# Mutational analysis of a minibinder against PurS

An arginine stood out on the β-strand at the heart of this site, offering backbone for strand pairing and a charged side chain for salt bridges. It belonged to PurS, a subunit of phosphoribosylformylglycinamidine synthase, here the target of a 65-residue minibinder.

Target sequence: MGLEELKDFVVEVVLTNKEKARDPTGESIQRDLLAKKGYSMISNVRSGQYLKISLEAENSKKAEEIITDMCNELRIFNPVTQDLHILNVTEHS

Starting binder sequence: MSREEIEEYVREFVEENLEEIREEQEDFYRELGEAAGDDVEAAQKLTFDVDGEEIEVLIPFPVEN

Predicted starting complex, target first:
């Protein structure tokens, strides 16, 4: 009988607002910076978050599940207004 | 404008306004650091629509003190 072996993973995640959801950060940048500074060629700004997370898990599928669960449970991610995208899951030994 | 010219236009905006842009997300990154500690590297992702193109920029949030 052996112990379960945990491996090191890095997971890259992007959180973006859904098309119809309000994007207060993008609105603020557009209203407060673009208009004031004369950057008229920029017609729209959308904001999101990129996260690169190190964790231990049995395998890449479990690592992905842990990160998905974490993002859904933290108040920094709202699945009603945001989309979660896992870009990459990388094992490091 | 060419894609390259559009990218430079956006880069100049971001560089000129870097501190103000980071301030728009400061609460998010502070709360993330409290929840996840040193295991998370974070960046603000911005997507700019310019002359029919989408330009994505990542603005790293410093992991400090």
């Amino acid at each position: 009988m052996g112990l379960e072996e945990l491996k090191d993973f890095v997971v890259e995640v992007v959180l973006t607002n859904k098309e119809k959801a309000r994007d207060p950060t993008g609105e603020s940048i557009q209203r407060d910076l673009l208009a004031k500074k004369g950057y008229s060629m920029i017609s729209n700004v959308r904001s999101g978050q990129y996260l690169k997370i190190s964790l231990e898990a049995e395998n890449s599928k479990k690592a992905e599940e842990i990160i998905t669960d974490m993002c859904n449970e933290l108040r920094i991610f709202n699945p009603v207004t945001q989309d979660l995208h896992i870009l990459n899951v990388t094992e490091h030994s | 404008m060419s894609r390259e010219e559009i990218e430079e236009y956006v880069r100049e905006f971001v560089e000129e306004n870097l501190e103000e842009i980071r301030e728009e997300q400061e609460d998010f990154y502070r709360e993330l650091g409290e929840a996840a500690g040193d295991d998370v590297e974070a960046a603000q992702k911005l997507t700019f629509d310019v002359d029919g193109e989408e330009i994505e920029v990542l603005i790293p949030f410093p992991v400090e003190n």

The binder's first strand paired with the target from Ser43 to Ser54, passing that arginine, Arg46. Its first helix covered a surface running from target Tyr39 over Leu33 and Ile29 to Ile76. All structures and binding effects described here were computed, not measured. Each design was made from, and compared with, the best so far, called the parent.

## The helix face and the paired strand

The first design put tyrosine in place of Phe13 and histidine in place of Phe28, both on the binder helix, and predicted affinity fell. Tyr13 kept target Leu33 and Tyr39 but lost Ile29, Leu34 and Ile42. Phe28 had rested against target Gln49, Leu51 and Ile76, whereas His28 only grazed Gln49 and Ile76. Reduced hydrophobic packing was the likely cause, though the two mutations could not be separated.

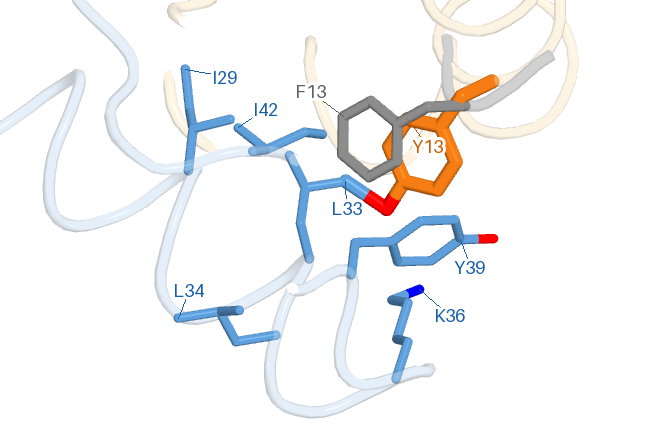
Tyrosine (orange) in place of binder Phe13 (gray), with target residues including Ile29, Leu33, Leu34, Tyr39 and Ile42 in blue. Each close-up shows one of several predicted models, with close polar atoms joined by dashes; only those that persist from model to model count as bonds in the text.

With glutamine in place of Leu46 and tryptophan in place of Val50 on the binder strand, computed binding stayed about level. Gln46 retained the leucine's contacts with target Ile29 and Ser47 and added a hydrogen bond to Ser47. Trp50 kept target Met41 but lost Ile42, while binder Tyr9 lost its hydrogen bonds to the target backbone. Gains and losses may have cancelled, and neither mutation was kept.

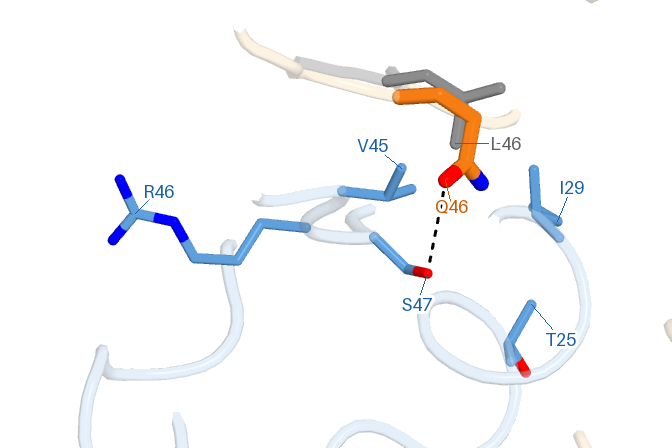
Glutamine in place of binder Leu46, with target Thr25, Ile29, Val45, Arg46 and Ser47.

## The far end of the helix and the turn into the strand

Glutamate in place of Asp39, in the binder loop before the strand, left predicted affinity essentially unchanged. Both residues formed a backbone-to-backbone hydrogen bond with target Ser54, an interaction that a longer side chain would not be expected to improve.

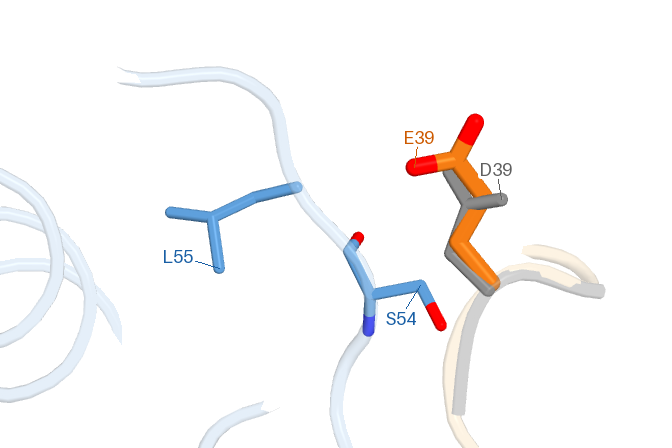
Glutamate in place of binder Asp39, with target Ser54 and Leu55.

The predicted effect of threonine in place of Glu31 on the binder helix was neutral. Either side chain merely brushed target Ile76, so shortening it and removing its charge apparently altered little. The starting design remained the parent.

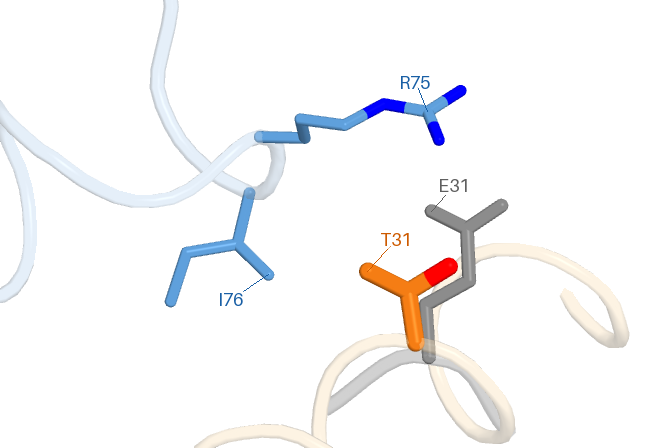
Threonine in place of binder Glu31, with target Arg75 and Ile76.

A design with isoleucine in place of Met1 at the binder's N-terminus and glutamine in place of Val40 on its strand was predicted to bind more weakly. Ile1 settled against target Met41, which the methionine had hardly reached. Val40, however, had lain against target Leu51 and Ile53, and the longer, polar Gln40 only skimmed Lys52 and Ile53. That loss may have contributed, as may the lost hydrogen bonds of binder Tyr9.

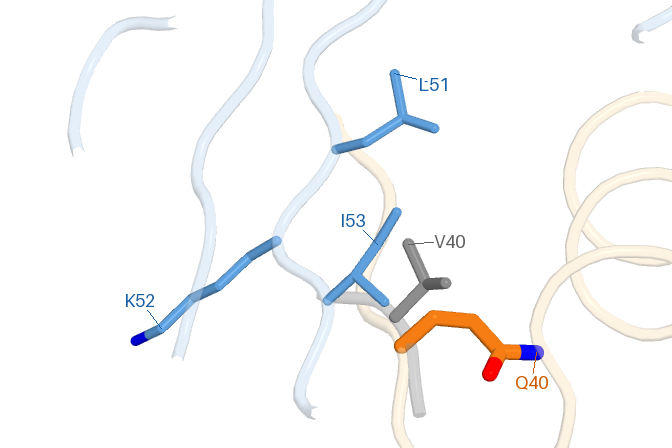
Glutamine in place of binder Val40, with target Leu51, Lys52 and Ile53.

Serine in place of Val40, made alone, produced no clear change in computed binding and was not kept. The small side chain stayed against target Ile53, although the contact with target Leu51 and the neighbouring backbone bond to target Ser54 disappeared. Binder position 40 therefore did not seem to require a hydrophobic residue.

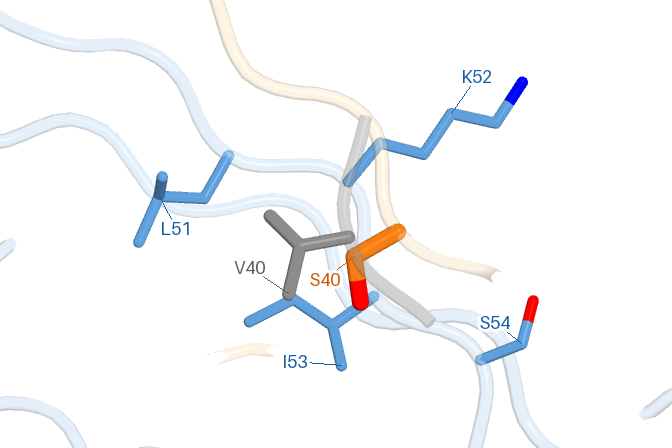
Serine in place of binder Val40, with target Leu51, Lys52, Ile53 and Ser54.

## The middle of the strand and helix

Predicted affinity held steady with glutamine in place of Phe48 on the binder strand, and the parent was retained. Gln48 met target Ile42 and Val45 as the ring had, suggesting that these contacts did not depend on an aromatic group. Binder Tyr9 lost its hydrogen bonds to the target backbone but gained contact with target Leu33.

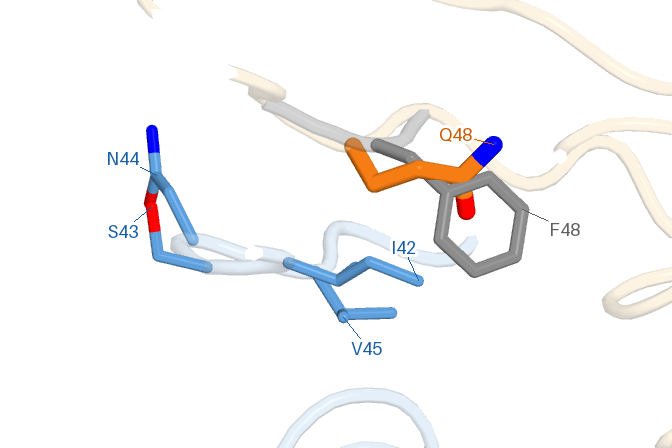
Glutamine in place of binder Phe48, with target Ile42, Ser43, Asn44 and Val45.

With leucine in place of Glu24 on the binder helix, computed binding went up sharply. The glutamate had hydrogen-bonded to target Ser28, whereas the leucine nestled against Thr25, Ser28 and Ile29 of the target helix. Binder Phe28 also gained contact with target Leu15, and binder Tyr29 with target Gln49. Covering this partly nonpolar surface probably outweighed the hydrogen bonds given up, including those from binder Gln25 to target Thr25 and Gln49. This design became the parent.

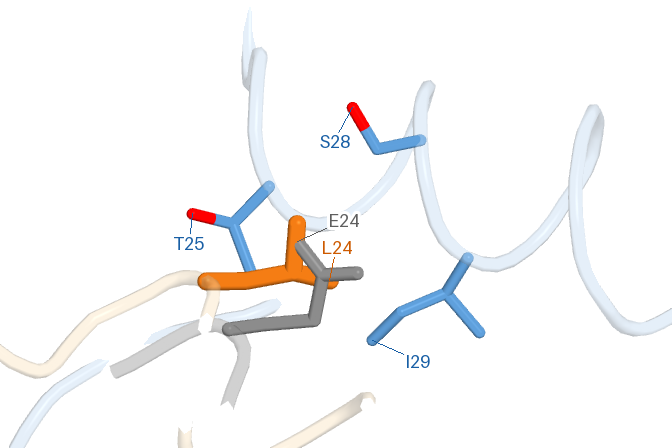
Leucine in place of binder Glu24, with target Thr25, Ser28 and Ile29.

On that parent, asparagine in place of Glu31 together with isoleucine in place of Phe48 had a negative predicted effect. Glu31 had by then come to rest on target Ile76, but the shorter Asn31 made no lasting contact. Ile48 still met target Ile42 and Val45, and binder Asn17 traded target Lys37 for Lys36. The cost could not be assigned to either mutation alone.

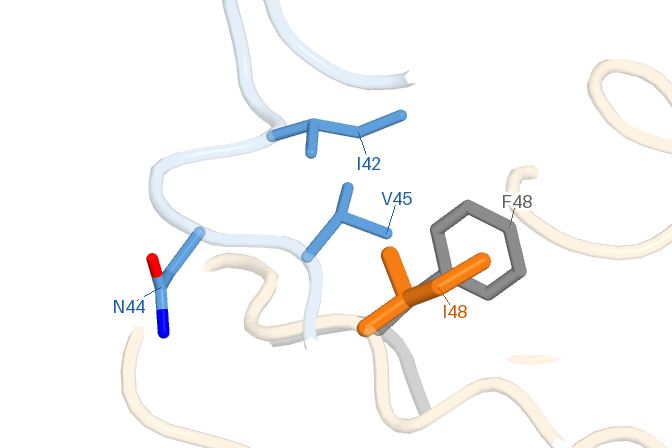
Isoleucine in place of binder Phe48, with target Ile42, Asn44 and Val45.

The next design combined leucine in place of Ile21 on the helix with tyrosine in place of Phe48, and computed binding went down. Leu21 engaged target Ile29 and Leu33, where isoleucine had only grazed Leu33, and Tyr48 preserved the contacts with target Ile42 and Val45. Binder Leu24, Val40 and Asp51, however, lost touch with target Ser28, Leu51 and Met41, respectively. The local gain may have come at the expense of fit elsewhere.

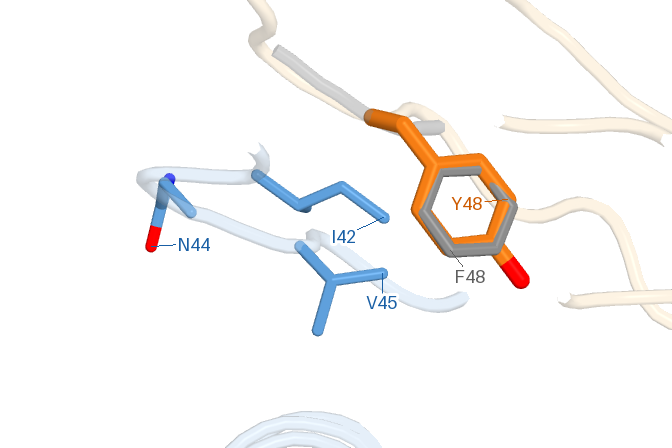
Tyrosine in place of binder Phe48, with target Ile42, Asn44 and Val45.

Threonine in place of Asp39 and serine in place of Asp49 together left predicted affinity about where it was, and neither was carried forward. Thr39 kept the backbone bond to target Ser54, and Ser49 kept the strand pairing with target Ser43 and Asn44. The salt bridge from binder Asp49 to target Arg46 was lost, which suggested that it was dispensable while the backbone pairing held.

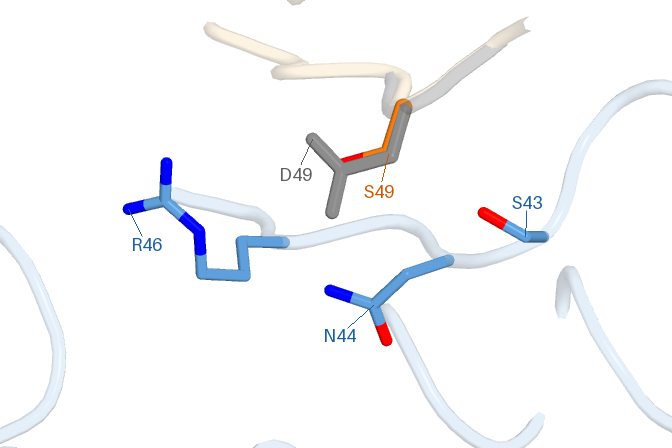
Serine in place of binder Asp49, with target Ser43, Asn44 and Arg46.

## The surface around target Gln49 and Ile76

With tyrosine in place of Gln25 on its helix, the binder was predicted to bind more weakly. Tyr25 kept the contact with target Thr25 and the hydrogen bond to the Gly48 backbone, and added packing against Gly48 and Gln49. Further along the helix, binder Phe28, Tyr29 and Glu31 lost target Leu15, Gln49 and Ile76, respectively. The bulky ring may have kept these neighbours from seating.

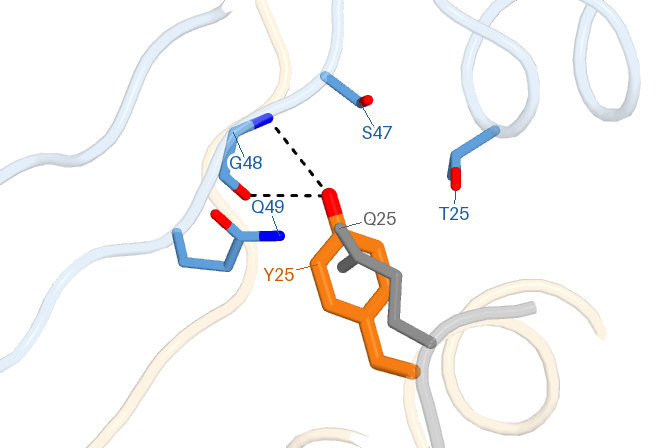
Tyrosine in place of binder Gln25, with target Thr25, Ser47, Gly48 and Gln49.

Predicted affinity fell with asparagine in place of Phe28. The binder's ring had spanned target Leu15, Gln49, Leu51 and Ile76, while Asn28 made only a glancing contact with Ile76. This single mutation indicated that a short, polar side chain was a poor match for the largely hydrophobic patch.

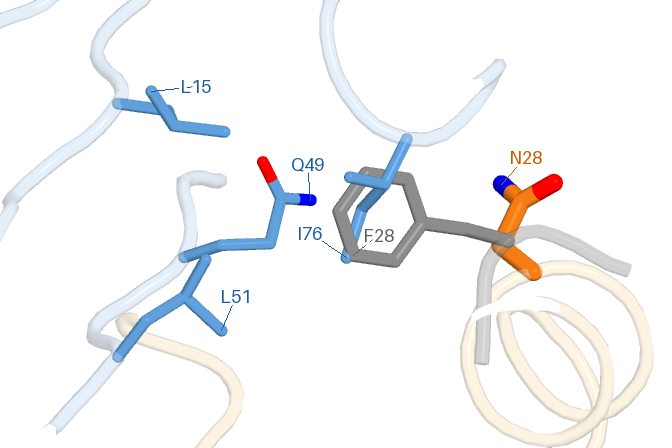
Asparagine in place of binder Phe28, with target Leu15, Gln49, Leu51 and Ile76.

Glutamate in place of Gln25, combined with arginine in place of Asp39, had a positive predicted effect. Glu25 stayed against target Thr25 and exchanged the hydrogen bond to the Gly48 backbone for bonds to Thr25 and Gln49, partners lost when binder Leu24 was introduced. Arg39 reversed the charge at its loop position but showed only the existing backbone bond to target Ser54. The restored hydrogen bonds were a plausible explanation, although neither mutation was tested alone. Both passed into the new parent.

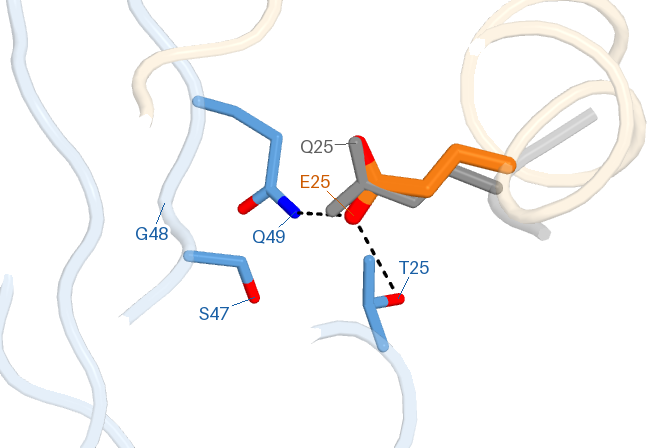
Glutamate in place of binder Gln25, with target Thr25, Ser47, Gly48 and Gln49.

Computed binding hardly moved with tyrosine in place of Phe28, so the binder kept its phenylalanine. Tyr28 remained against target Gln49 and Ile76, lost Leu15, and hydrogen-bonded to the Ile76 backbone. Unlike histidine or asparagine, it apparently preserved enough coverage of the patch.

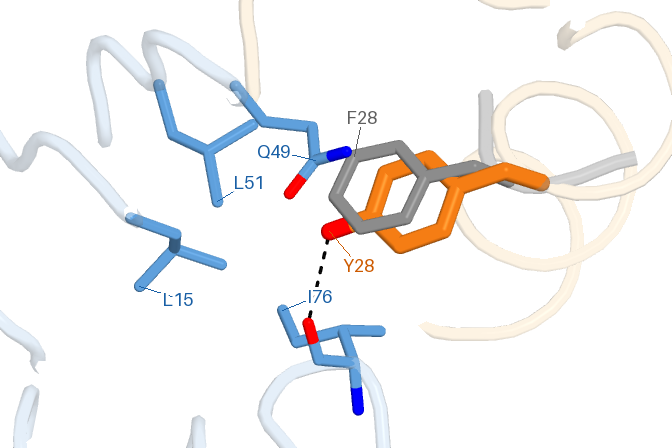
Tyrosine in place of binder Phe28, with target Leu15, Gln49, Leu51 and Ile76.

## The helix tip and the strand beside target Arg46

A design with leucine in place of Ala36 on the helix and glutamate in place of Asp49 on the strand was predicted to bind about as tightly as the parent. Leu36 reached target Ile53, Met70 and Leu74, where alanine had scarcely met Met70. Glu49 kept the backbone pairing but lost the side-chain hydrogen bond to target Asn44 and the salt bridge to target Arg46. The mutations may have offset each other, or each may have mattered little; neither was kept.

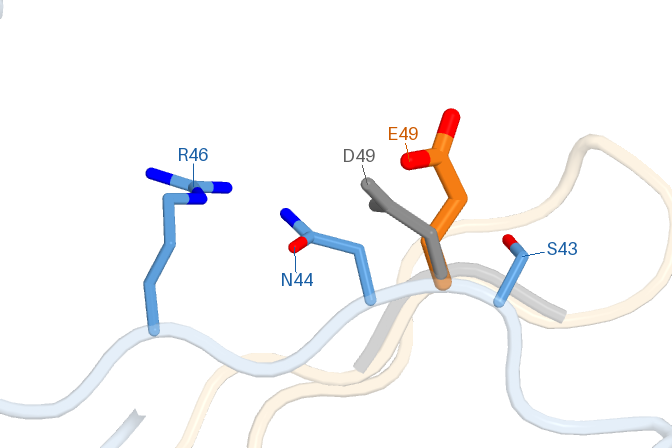
Glutamate in place of binder Asp49, with target Ser43, Asn44 and Arg46.

## The whole interface

The best design carried leucine in place of Glu24, glutamate in place of Gln25 and arginine in place of Asp39. Its predicted affinity was far above that of the starting design, and its interface was modelled with confidence.

Final binder sequence: MSREEIEEYVREFVEENLEEIRELEEDFYRELGEAAGDRVEAAQKLTFDVDGEEIEVLIPFPVEN

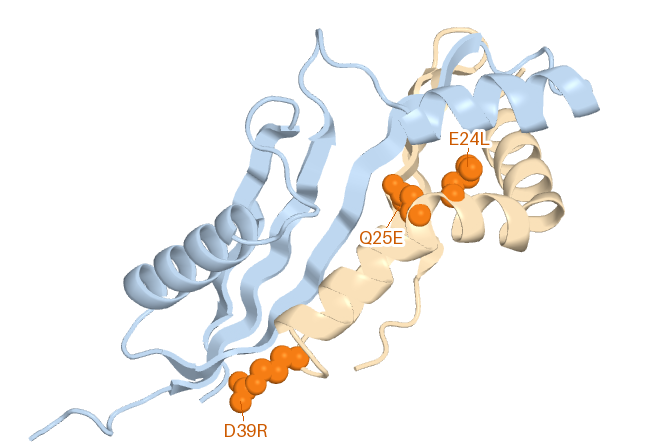
The final complex, with the target in pale blue, the binder in pale orange and the side chains that differ from the start as orange spheres.

The predictions favored a binder that paired a strand with target Ser43 to Ser54 and laid a helix with a largely hydrophobic face alongside it. The clearest gain came from leucine at binder position 24, covering target Thr25, Ser28 and Ile29. Binder position 28 suited phenylalanine or tyrosine against target Gln49 and Ile76. Glutamate at binder position 25, hydrogen-bonded to target Thr25 and Gln49, was favored in combination with Arg39. Binder Tyr9 and Phe13 covered the patch around target Tyr39 and Ile42, though neither was varied alone.

Along the binder strand, backbone pairing appeared to matter more than side-chain identity, since Ser40, Gln48 and Ser49 all occurred in designs with little change in computed binding. The predictions disfavored a short polar residue at binder position 28 and a bulky ring at 25. They also disfavored Tyr13, Gln40, Ile48 and Tyr48, but only as members of paired mutations. Extra contacts at one position were no guarantee of higher predicted affinity, particularly when other residues lost theirs.